Redesigning a nanobody against a Kordiimonas helix-turn-helix protein

The target is a helix-turn-helix domain-containing protein from Kordiimonas sp.

Target sequence: MDNLKRTIGQRVKLLRSARHLSQEQLAEEIGRGISSISKLERGIMMPGIDTLVLLAGALNCSLDDFVRPLEDTAMKAKGRGERAHLDQEAWAVLANLDNVELKAVISTARAISDLHKSRS

Starting nanobody, numbered sequentially rather than by an antibody scheme: QVQLQESGGGLVQPGGSLRLSCAASGSLSSFAFMGWYRQDPGKGRELVALIFGRGGLNYAGSVKGRFTISRDNAKNTVYLEMSSLKPEDTAVYYCNARPRGGGDGGPDFWGQGTQVTVSS

In silico complex, binder last:
């Protein structure tokens, strides 16, 4: 029921924030008013399919990314609820990076992983 | 007043290719997004592809992998490269542009349409 509106709103906010866009900038990119983006992100308004299509294009993602329940990821990370949230945030941030930027992130993550293993 | 002029439609055999062009009378930077819709007689217009100001792309599922939208800002033109054409791609194709602005529901601009016919 309202869970779908909240899921869509949370995912839009996550993807928008990862691209460092204000609500106003996202509204401008899809030719909508800022109040529509605000209501959508707060889970107050169910966006139409046409709006979701525009958001997917503007945020460079798929419609599936808006409607897939967050619980699927949380269930996969059983016993690590905070970990599930971090995985979602990481996905959103990484999706916005070009190949050069992503390689830099991977290099950093590998260095941290190697350090952790050496402290065992 | 912005005008959009489509060209490149025509008759083509299944499996063939066409390139549609949409020339705008003004700068493409004045639009939040541009794209292509198509319409069978007596039906509503169906989204085909959009290109957004920040480079985002959106394709209808039925054309993804076969159609490519692009733009040339120097020529104020948006293109639709259509390949692997099927009889079900037969339609009038319309260019669409959404003006930039902070308000909801700003009027879109539409071209006159160009016929694409795919038949053996």
């Amino acid at each position: 029921m309202d869970n779908l509106k909240r899921t869509i709103g949370q995912r839009v906010k996550l993807l928008r924030s990862a691209r460092h866009l204000s609500q106003e900038q996202l509204a401008e990119e899809i030719g909508r008013g800022i109040s529509s983006i605000s209501k959508l992100e707060r889970g107050i308004m169910m966006p139409g399919i046409d709006t979701l299509v525009l958001l997917a294009g503007a945020l460079n993602c798929s419609l599936d990314d808006f409607v897939r329940p967050l619980e699927d990821t949380a269930m996969k990370a059983k016993g690590r609820g905070e970990r599930a949230h971090l995985d979602q945030e990481a996905w959103a941030v990484l999706a916005n990076l070009d190949n050069v930027e992503l390689k830099a992130v991977i290099s950093t993550a590998r260095a941290i992983s190697d350090l952790h293993k050496s402290r065992s | 007043q912005v005008q959009l002029q489509e060209s490149g439609g025509g008759l083509v055999q299944p499996g063939g290719s066409l390139r549609l062009s949409c020339a705008a009378s003004g700068s493409l930077s004045s639009f939040a997004f541009m794209g292509w819709y198509r319409q069978d007689p007596g039906k509503g217009r169906e989204l085909v592809a959009l290109i957004f100001g920040r480079g985002g792309l959106n394709y209808a599922g039925s054309v993804k992998g076969r159609f490519t939208i692009s733009r040339d800002n120097a020529k104020n033109t948006v293109y639709l490269e259509m390949s692997s054409l099927k009889p079900e791609d037969t339609a009038v194709y319309y260019c669409n542009a959404r003006p930039r602005g902070g308000g909801d529901g700003g009027p879109d601009f539409w071209g006159q349409g160009t016929q694409v016919t795919v038949s053996s």

All the structures and binding effects described here are computed, and none has been measured.

Round 1 makes two substitutions in the nanobody, F33Y in CDR1 and G105Y in CDR3, and together they are predicted to stabilize the complex. Tyr33 lies against the target's Ile30 and Leu54 just as Phe33 did, so this hydrophobic patch keeps its aromatic partner. Gly105 only grazed the target's Gly31, and Tyr105 finds no lasting contact. Meanwhile the binder's Arg98 loses a hydrogen bond to the backbone of target Ile30. These contacts do not explain the gain, but the variant becomes the incumbent, the best design so far and the basis for further substitutions.

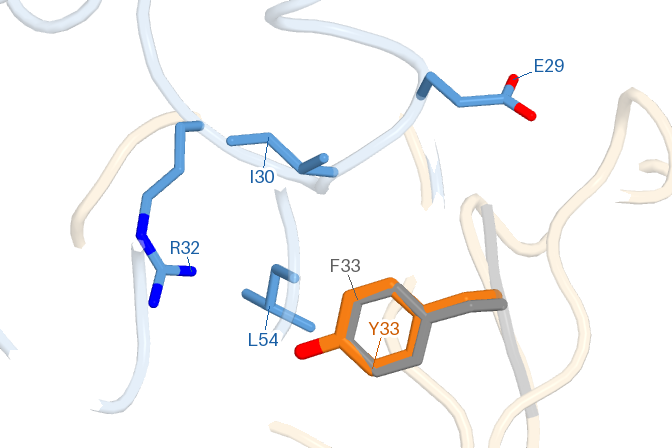
F33Y, with the old side chain in gray, the new one in orange, and target residues Glu29, Ile30, Arg32 and Leu54 in blue. Here and below, any dashes link polar atoms that lie close in one sampled model; only those that persist from model to model count as bonds in the text.

Round 2 pairs N58Q in CDR2 with D104E in CDR3 and is predicted to destabilize the complex strongly. Each side chain keeps its functional group and grows by a methylene. Asn58 hydrogen-bonded to the backbone of target Val53, whereas Gln58 merely rests against Val53, Ala56 and Gly57. Glu104 keeps the bond to target Ser36 and touches Arg32, but gives up the bond to the Gly33 backbone. The longer side chains probably overshoot backbone partners that have little freedom to follow them. The incumbent stays.

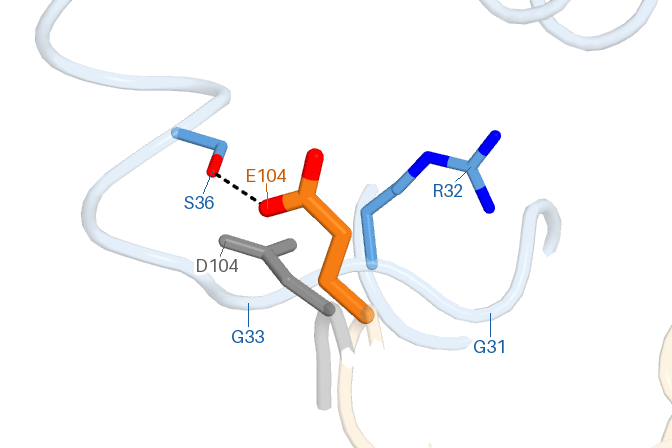
D104E beside the target's Gly31, Arg32, Gly33 and Ser36.

In round 3, G56N in CDR2 comes with R100K, G101S and Y105D in CDR3, a set predicted to stabilize the complex. Gly56 hardly reached the target, but Asn56 hydrogen-bonds to the backbone of its Gly57 and Ala58. An amide suits this spot near the end of a helix, where backbone groups often lack partners. Lys100 still touches target Glu28, though without the salt bridge Arg100 made, and neither position 101 nor 105 has a persistent contact before or after. Elsewhere, the binder's Ala32 settles against target Ile30, and its Gly53 loses a backbone hydrogen bond to target Glu29. The new bonds at position 56 may contribute, but no substitution is isolated. All four carry forward.

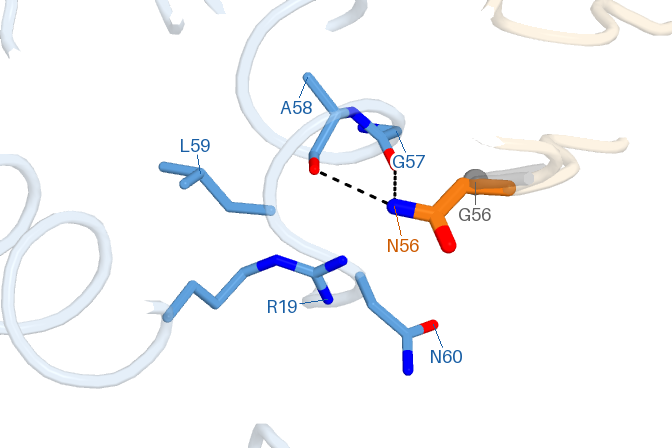
G56N with the target's Gly57, Ala58, Leu59 and Asn60.

Round 4 tries Y33L in CDR1 and F52W in CDR2, and the prediction is a much less stable complex. The variant cannot be placed reliably on the target, so only the old contacts can guide us. Phe52 sits against the target's Glu29, Leu54, Gly57 and Ala58, sharing Leu54 with the binder's Tyr33. Tryptophan may be too bulky for that site, and leucine may cover the neighboring patch less well than a ring does. Neither is kept.

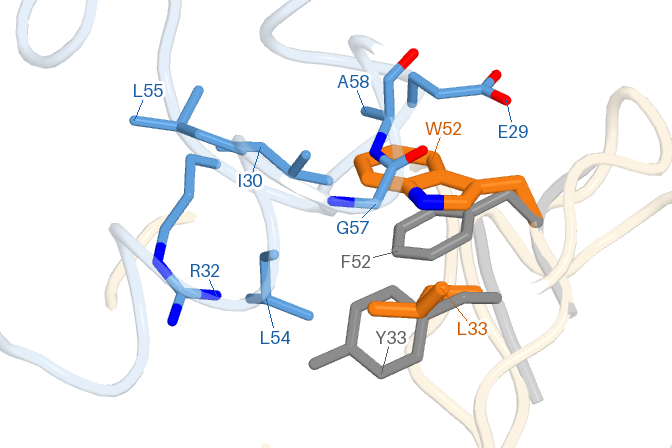
F52W and Y33L, overlaid on the incumbent's pose, with target Glu29, Ile30, Leu54, Gly57 and Ala58.

G53S and N58L, both in CDR2, make up round 5 and are predicted to stabilize the complex. Where Gly53 only brushed the target's Glu29, Ser53 hydrogen-bonds to it through both backbone and side chain, a small hydroxyl being a natural partner for glutamate. Leu58 trades the asparagine's bond to the backbone of target Val53 for nonpolar contact with Val53 and Gly57. That bond, also lost in round 2, is therefore dispensable in this setting, perhaps because leucine matches the nonpolar helix surface better than glutamine does. The two substitutions share the credit and join the incumbent.

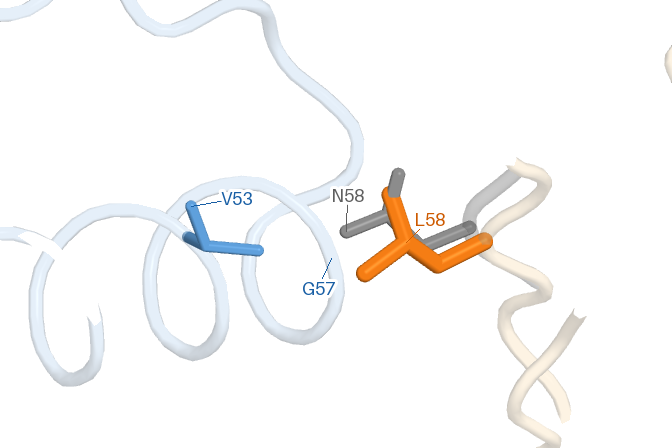
N58L next to the target's Val53 and Gly57.

Round 6 combines Y33N with D104I and is predicted to destabilize the complex. Asn33 finds a hydrogen bond to the backbone of target Glu29 but abandons the ring's packing against Ile30 and Leu54. Ile104 has no polar side chain to replace the aspartate's bonds to target Gly33 and Ser36. The effects spread: the binder's Ala32 leaves target Ile30, and its Ser53 and Arg98 lose backbone-mediated bonds to target Glu29 and Gly31. New contacts from Asn56 to target Gly57 and from Arg98 to target Leu54 apparently do not compensate, and the incumbent stands.

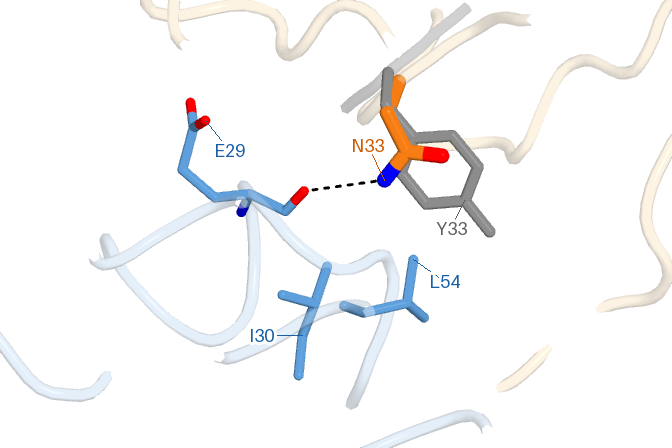
Y33N with target residues Glu29, Ile30 and Leu54.

Round 7 changes adjacent CDR2 residues with F52I and S53L, and a large destabilization is predicted. No dependable binding arrangement emerges. Isoleucine replaces a flat ring with a branched side chain, which probably lies less well against the target's Gly57 and Ala58, and leucine removes the hydroxyl that bonded to target Glu29. Both are dropped.

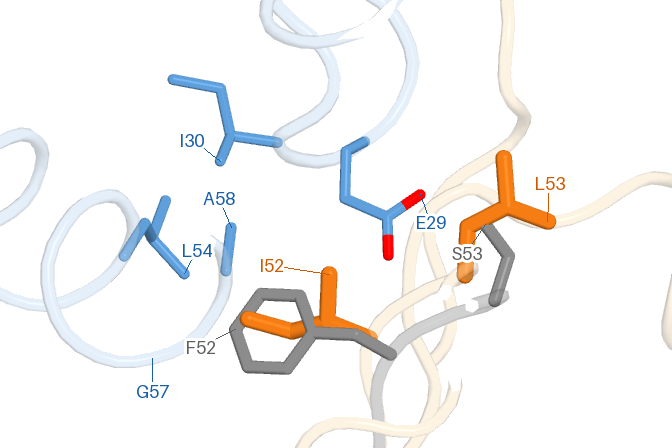
F52I and S53L, superposed on the incumbent's pose, near target Glu29, Leu54, Gly57 and Ala58.

Round 8 spans all three loops with Y33A, F52K, R54G and D104N, which are predicted to destabilize the complex severely. The variant's position on the target is uncertain. It lacks both rings that met target Leu54, and lysine brings a charge to a largely nonpolar site. Glycine also removes the Arg54 side chain that lay along the target's Leu21 and Glu29. Amid so much change, the milder D104N cannot be judged, and the incumbent remains.

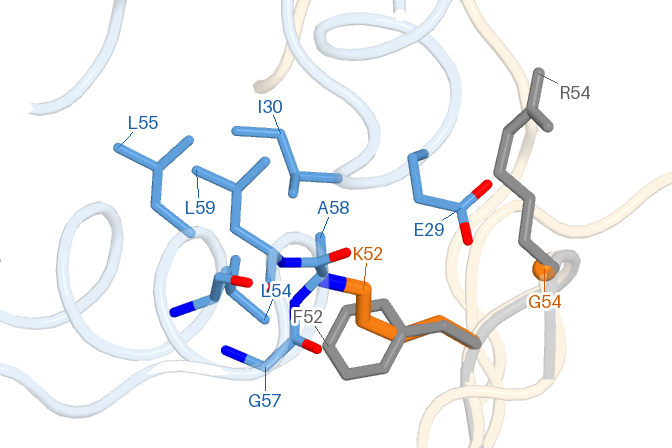
F52K and R54G, laid onto the incumbent's pose, with target Glu29, Ile30, Leu54 and Ala58.

For round 9, A32N and Y33V in CDR1 join N56S and L58F in CDR2, and the complex is predicted to be far less stable. There is no trustworthy model of the new contacts. In the incumbent, Ala32 fits against the target's Glu29 and Ile30, where asparagine may be crowded. Valine and serine may fall short of the partners that Tyr33 and Asn56 reached, while phenylalanine adds bulk over target Val53. None is adopted.

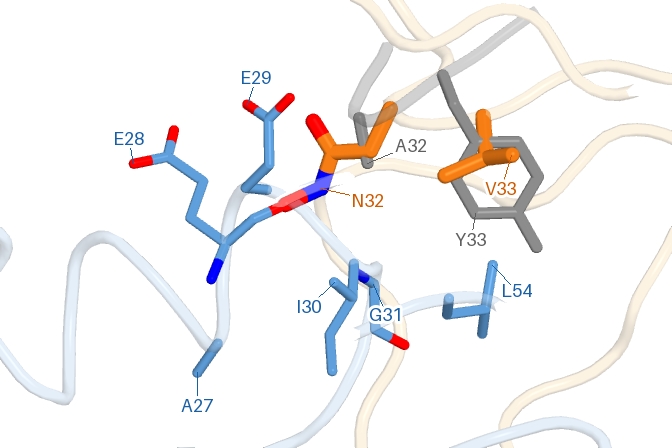
A32N and Y33V beside the target's Glu28, Glu29, Ile30 and Leu54.

Round 10, A32L in CDR1 with R54A in CDR2, is predicted to destabilize the complex greatly. The nanobody finds no convincing placement. Both original residues touch the target's Glu29, so the pair plausibly disturbs that region in opposite ways, adding bulk at position 32 and stripping away the long side chain that also reached target Leu21. The incumbent is unchanged.

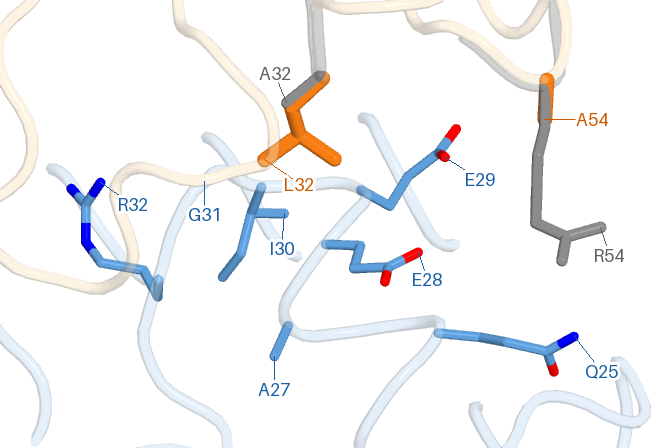
A32L and R54A, overlaid on the incumbent's pose, with target Gln25, Glu28, Glu29 and Ile30.

Round 11 introduces Y33H and L58I, which are predicted to destabilize the complex sharply. Yet His33 still meets the target's Ile30 and Leu54, and Ile58 still meets its Val53 and Gly57. The binder's Ser53 loses its backbone bond to target Glu29, while Asn56 gains a bond to the backbone of target Gly57. Such small shifts hardly explain so large a loss. Histidine is smaller and more polar than tyrosine, and isoleucine branches closer to the backbone than leucine, so they may fit the same neighbors less snugly. Both are set aside.

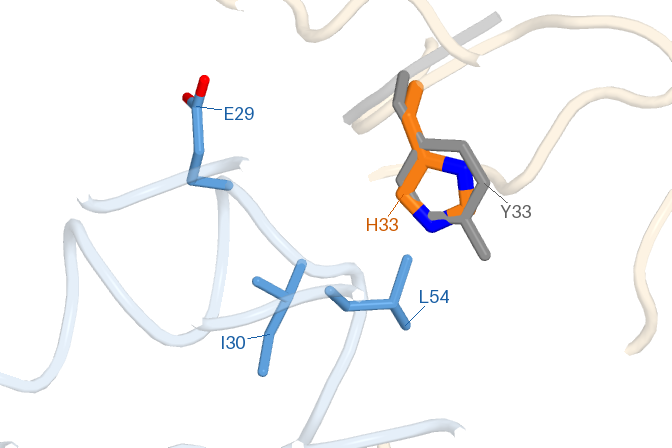
Y33H alongside the target's Glu29, Ile30 and Leu54.

In round 12, Y33R accompanies L50P, S53T and N56Y in CDR2, with a steep predicted loss of complex stability. The binding mode is unresolved. Arginine puts a charge where Tyr33 covered hydrophobic residues, threonine adds a methyl group near target Glu29, and tyrosine removes the amide that bonded to target Ala58. Leu50 only skimmed the target's Leu54, so any harm from proline more likely comes through the nanobody's own backbone. The incumbent holds.

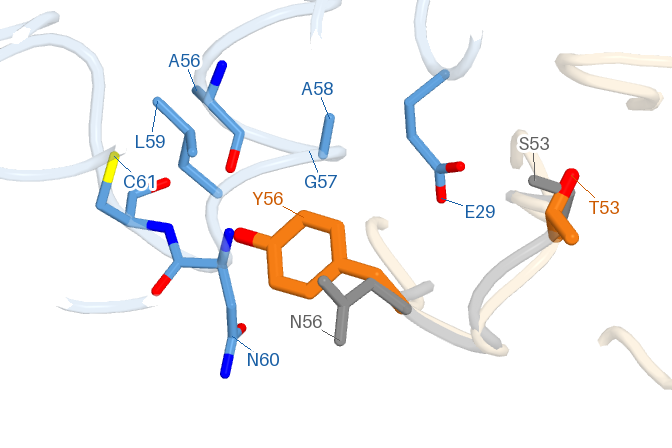
N56Y and S53T, placed on the incumbent's pose, with target Glu29, Gly57, Ala58 and Asn60.

Round 13 makes N56R in CDR2 and R98L in CDR3 and is predicted to destabilize the complex heavily. The binder's Arg98 sits close to the target's Arg32, so removing its charge might seem helpful. But in the incumbent it also rests on target Gly31 and hydrogen-bonds to that backbone, a bond no leucine side chain can make. Arginine at position 56 is probably too long to reproduce the bond to target Ala58. Without a reliable structure for the variant these remain inferences, and neither substitution is retained.

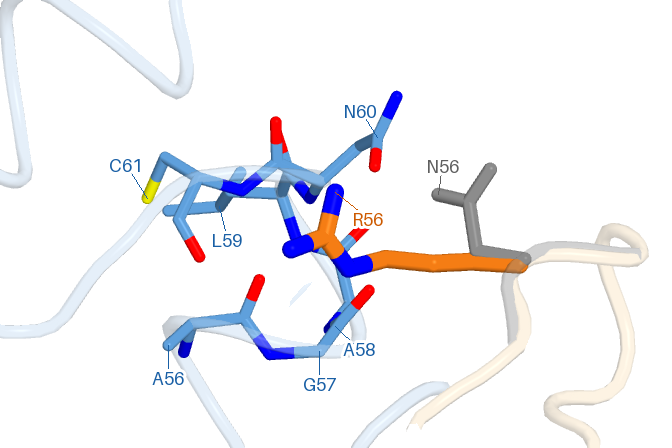
N56R, superposed on the incumbent's pose, near the target's Gly57, Ala58, Leu59 and Asn60.

Y33R and L58E follow in round 14, and the predicted result is a greatly destabilized complex. No clear docking arrangement survives. Tyr33 and Leu58 covered nonpolar surface at the target's Ile30, Leu54 and Val53, and burying charges there would likely cost hydration with little in return. The incumbent keeps both residues.

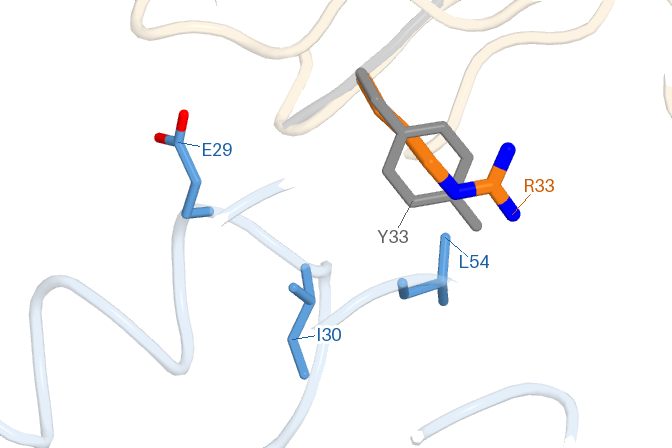
Y33R, laid onto the incumbent's pose, with target Glu29, Ile30 and Leu54.

Round 15 brings together F52W, R54M, N56R and R98L, and is predicted to destabilize the complex by a wide margin. Its contacts cannot be assigned with confidence. Methionine might preserve some of Arg54's packing along the target's Leu21 and Glu29, but the variant includes the pair that already fared badly in round 13, so it says little about R54M or F52W individually. It is discarded.

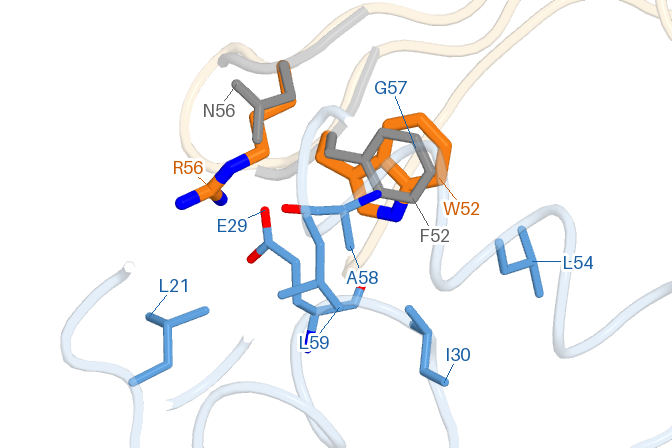
F52W and N56R, overlaid on the incumbent's pose, among target Leu21, Glu29, Leu54, Gly57 and Ala58.

With A32L and F52I, round 16 is predicted to leave the complex much less stable. Again the nanobody has no well-defined position. Leucine may crowd the target's Glu29 and Ile30, while isoleucine gives up the ring's broad contact nearby. Each substitution has now fared badly with different partners, which is suggestive but isolates neither. The incumbent stays.

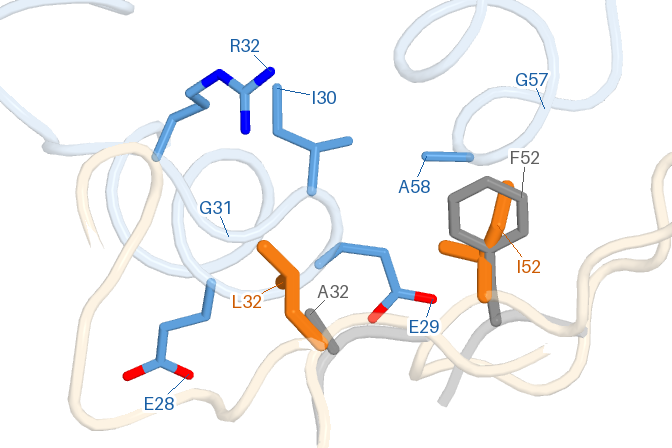
F52I and A32L, set on the incumbent's pose, with target Glu29, Ile30, Gly57 and Ala58.

Round 17 tests N56P and R98N, a pair predicted to destabilize the complex strongly. The modelled placement is too uncertain to read. Proline has no side-chain amide to offer the backbone of target Ala58 and may distort CDR2, and asparagine at position 98 is probably too short to reach target Gly31. Neither carries forward.

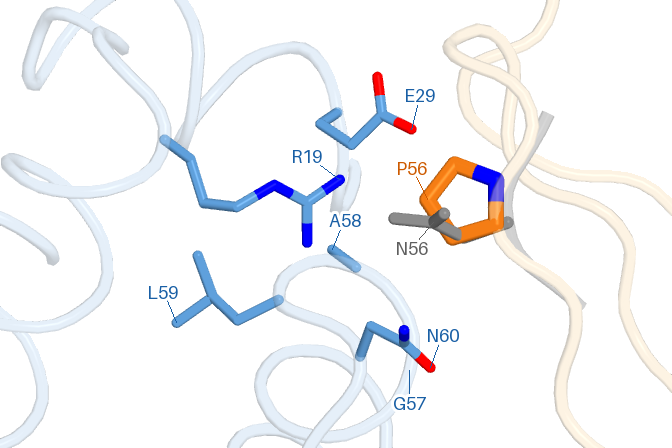
N56P beside the target's Gly57, Ala58, Leu59 and Asn60.

The best design overall is the incumbent from round 5, which differs from the start by F33Y, G53S, G56N, N58L, R100K, G101S and G105D. It is predicted to form a far more stable complex than the starting nanobody, and its interface is modelled with confidence.

Final sequence: QVQLQESGGGLVQPGGSLRLSCAASGSLSSFAYMGWYRQDPGKGRELVALIFSRGNLLYAGSVKGRFTISRDNAKNTVYLEMSSLKPEDTAVYYCNARPKSGGDDGPDFWGQGTQVTVSS

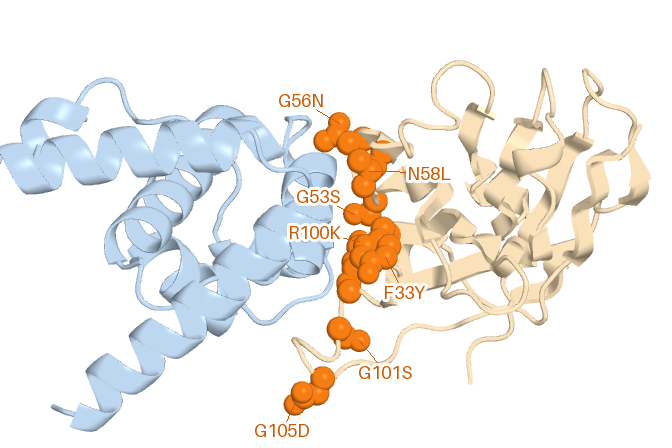
The whole final complex, with the target in pale blue, the binder in pale orange, and side chains that differ from the start as orange spheres.

The predictions favor a binder that covers this target's nonpolar helix surfaces and surrounds them with well-placed hydrogen bonds. At the center are aromatic rings, Tyr33 on the target's Ile30 and Leu54, and Phe52 on its Glu29, Leu54, Gly57 and Ala58. A small Ala32 flanks them, along with Leu58 over target Val53. The target's Glu29 is best served by a small hydroxyl at binder position 53 and the long Arg54. Further out, the short amide of Asn56, the long Arg98 and the short carboxylate of Asp104 bond to the target backbone at Ala58, Gly31 and Gly33 respectively, with Asp104 also reaching target Ser36. Binder positions 101 and 105 make no lasting contact.

Because substitutions always come in groups here, each preference is an inference. Taken together, the predictions argue against shrinking or charging the aromatic pair, adding bulk at positions 32 and 52, replacing the polar side chains that reach the target backbone, and assuming that a chemically similar residue will fit equally well.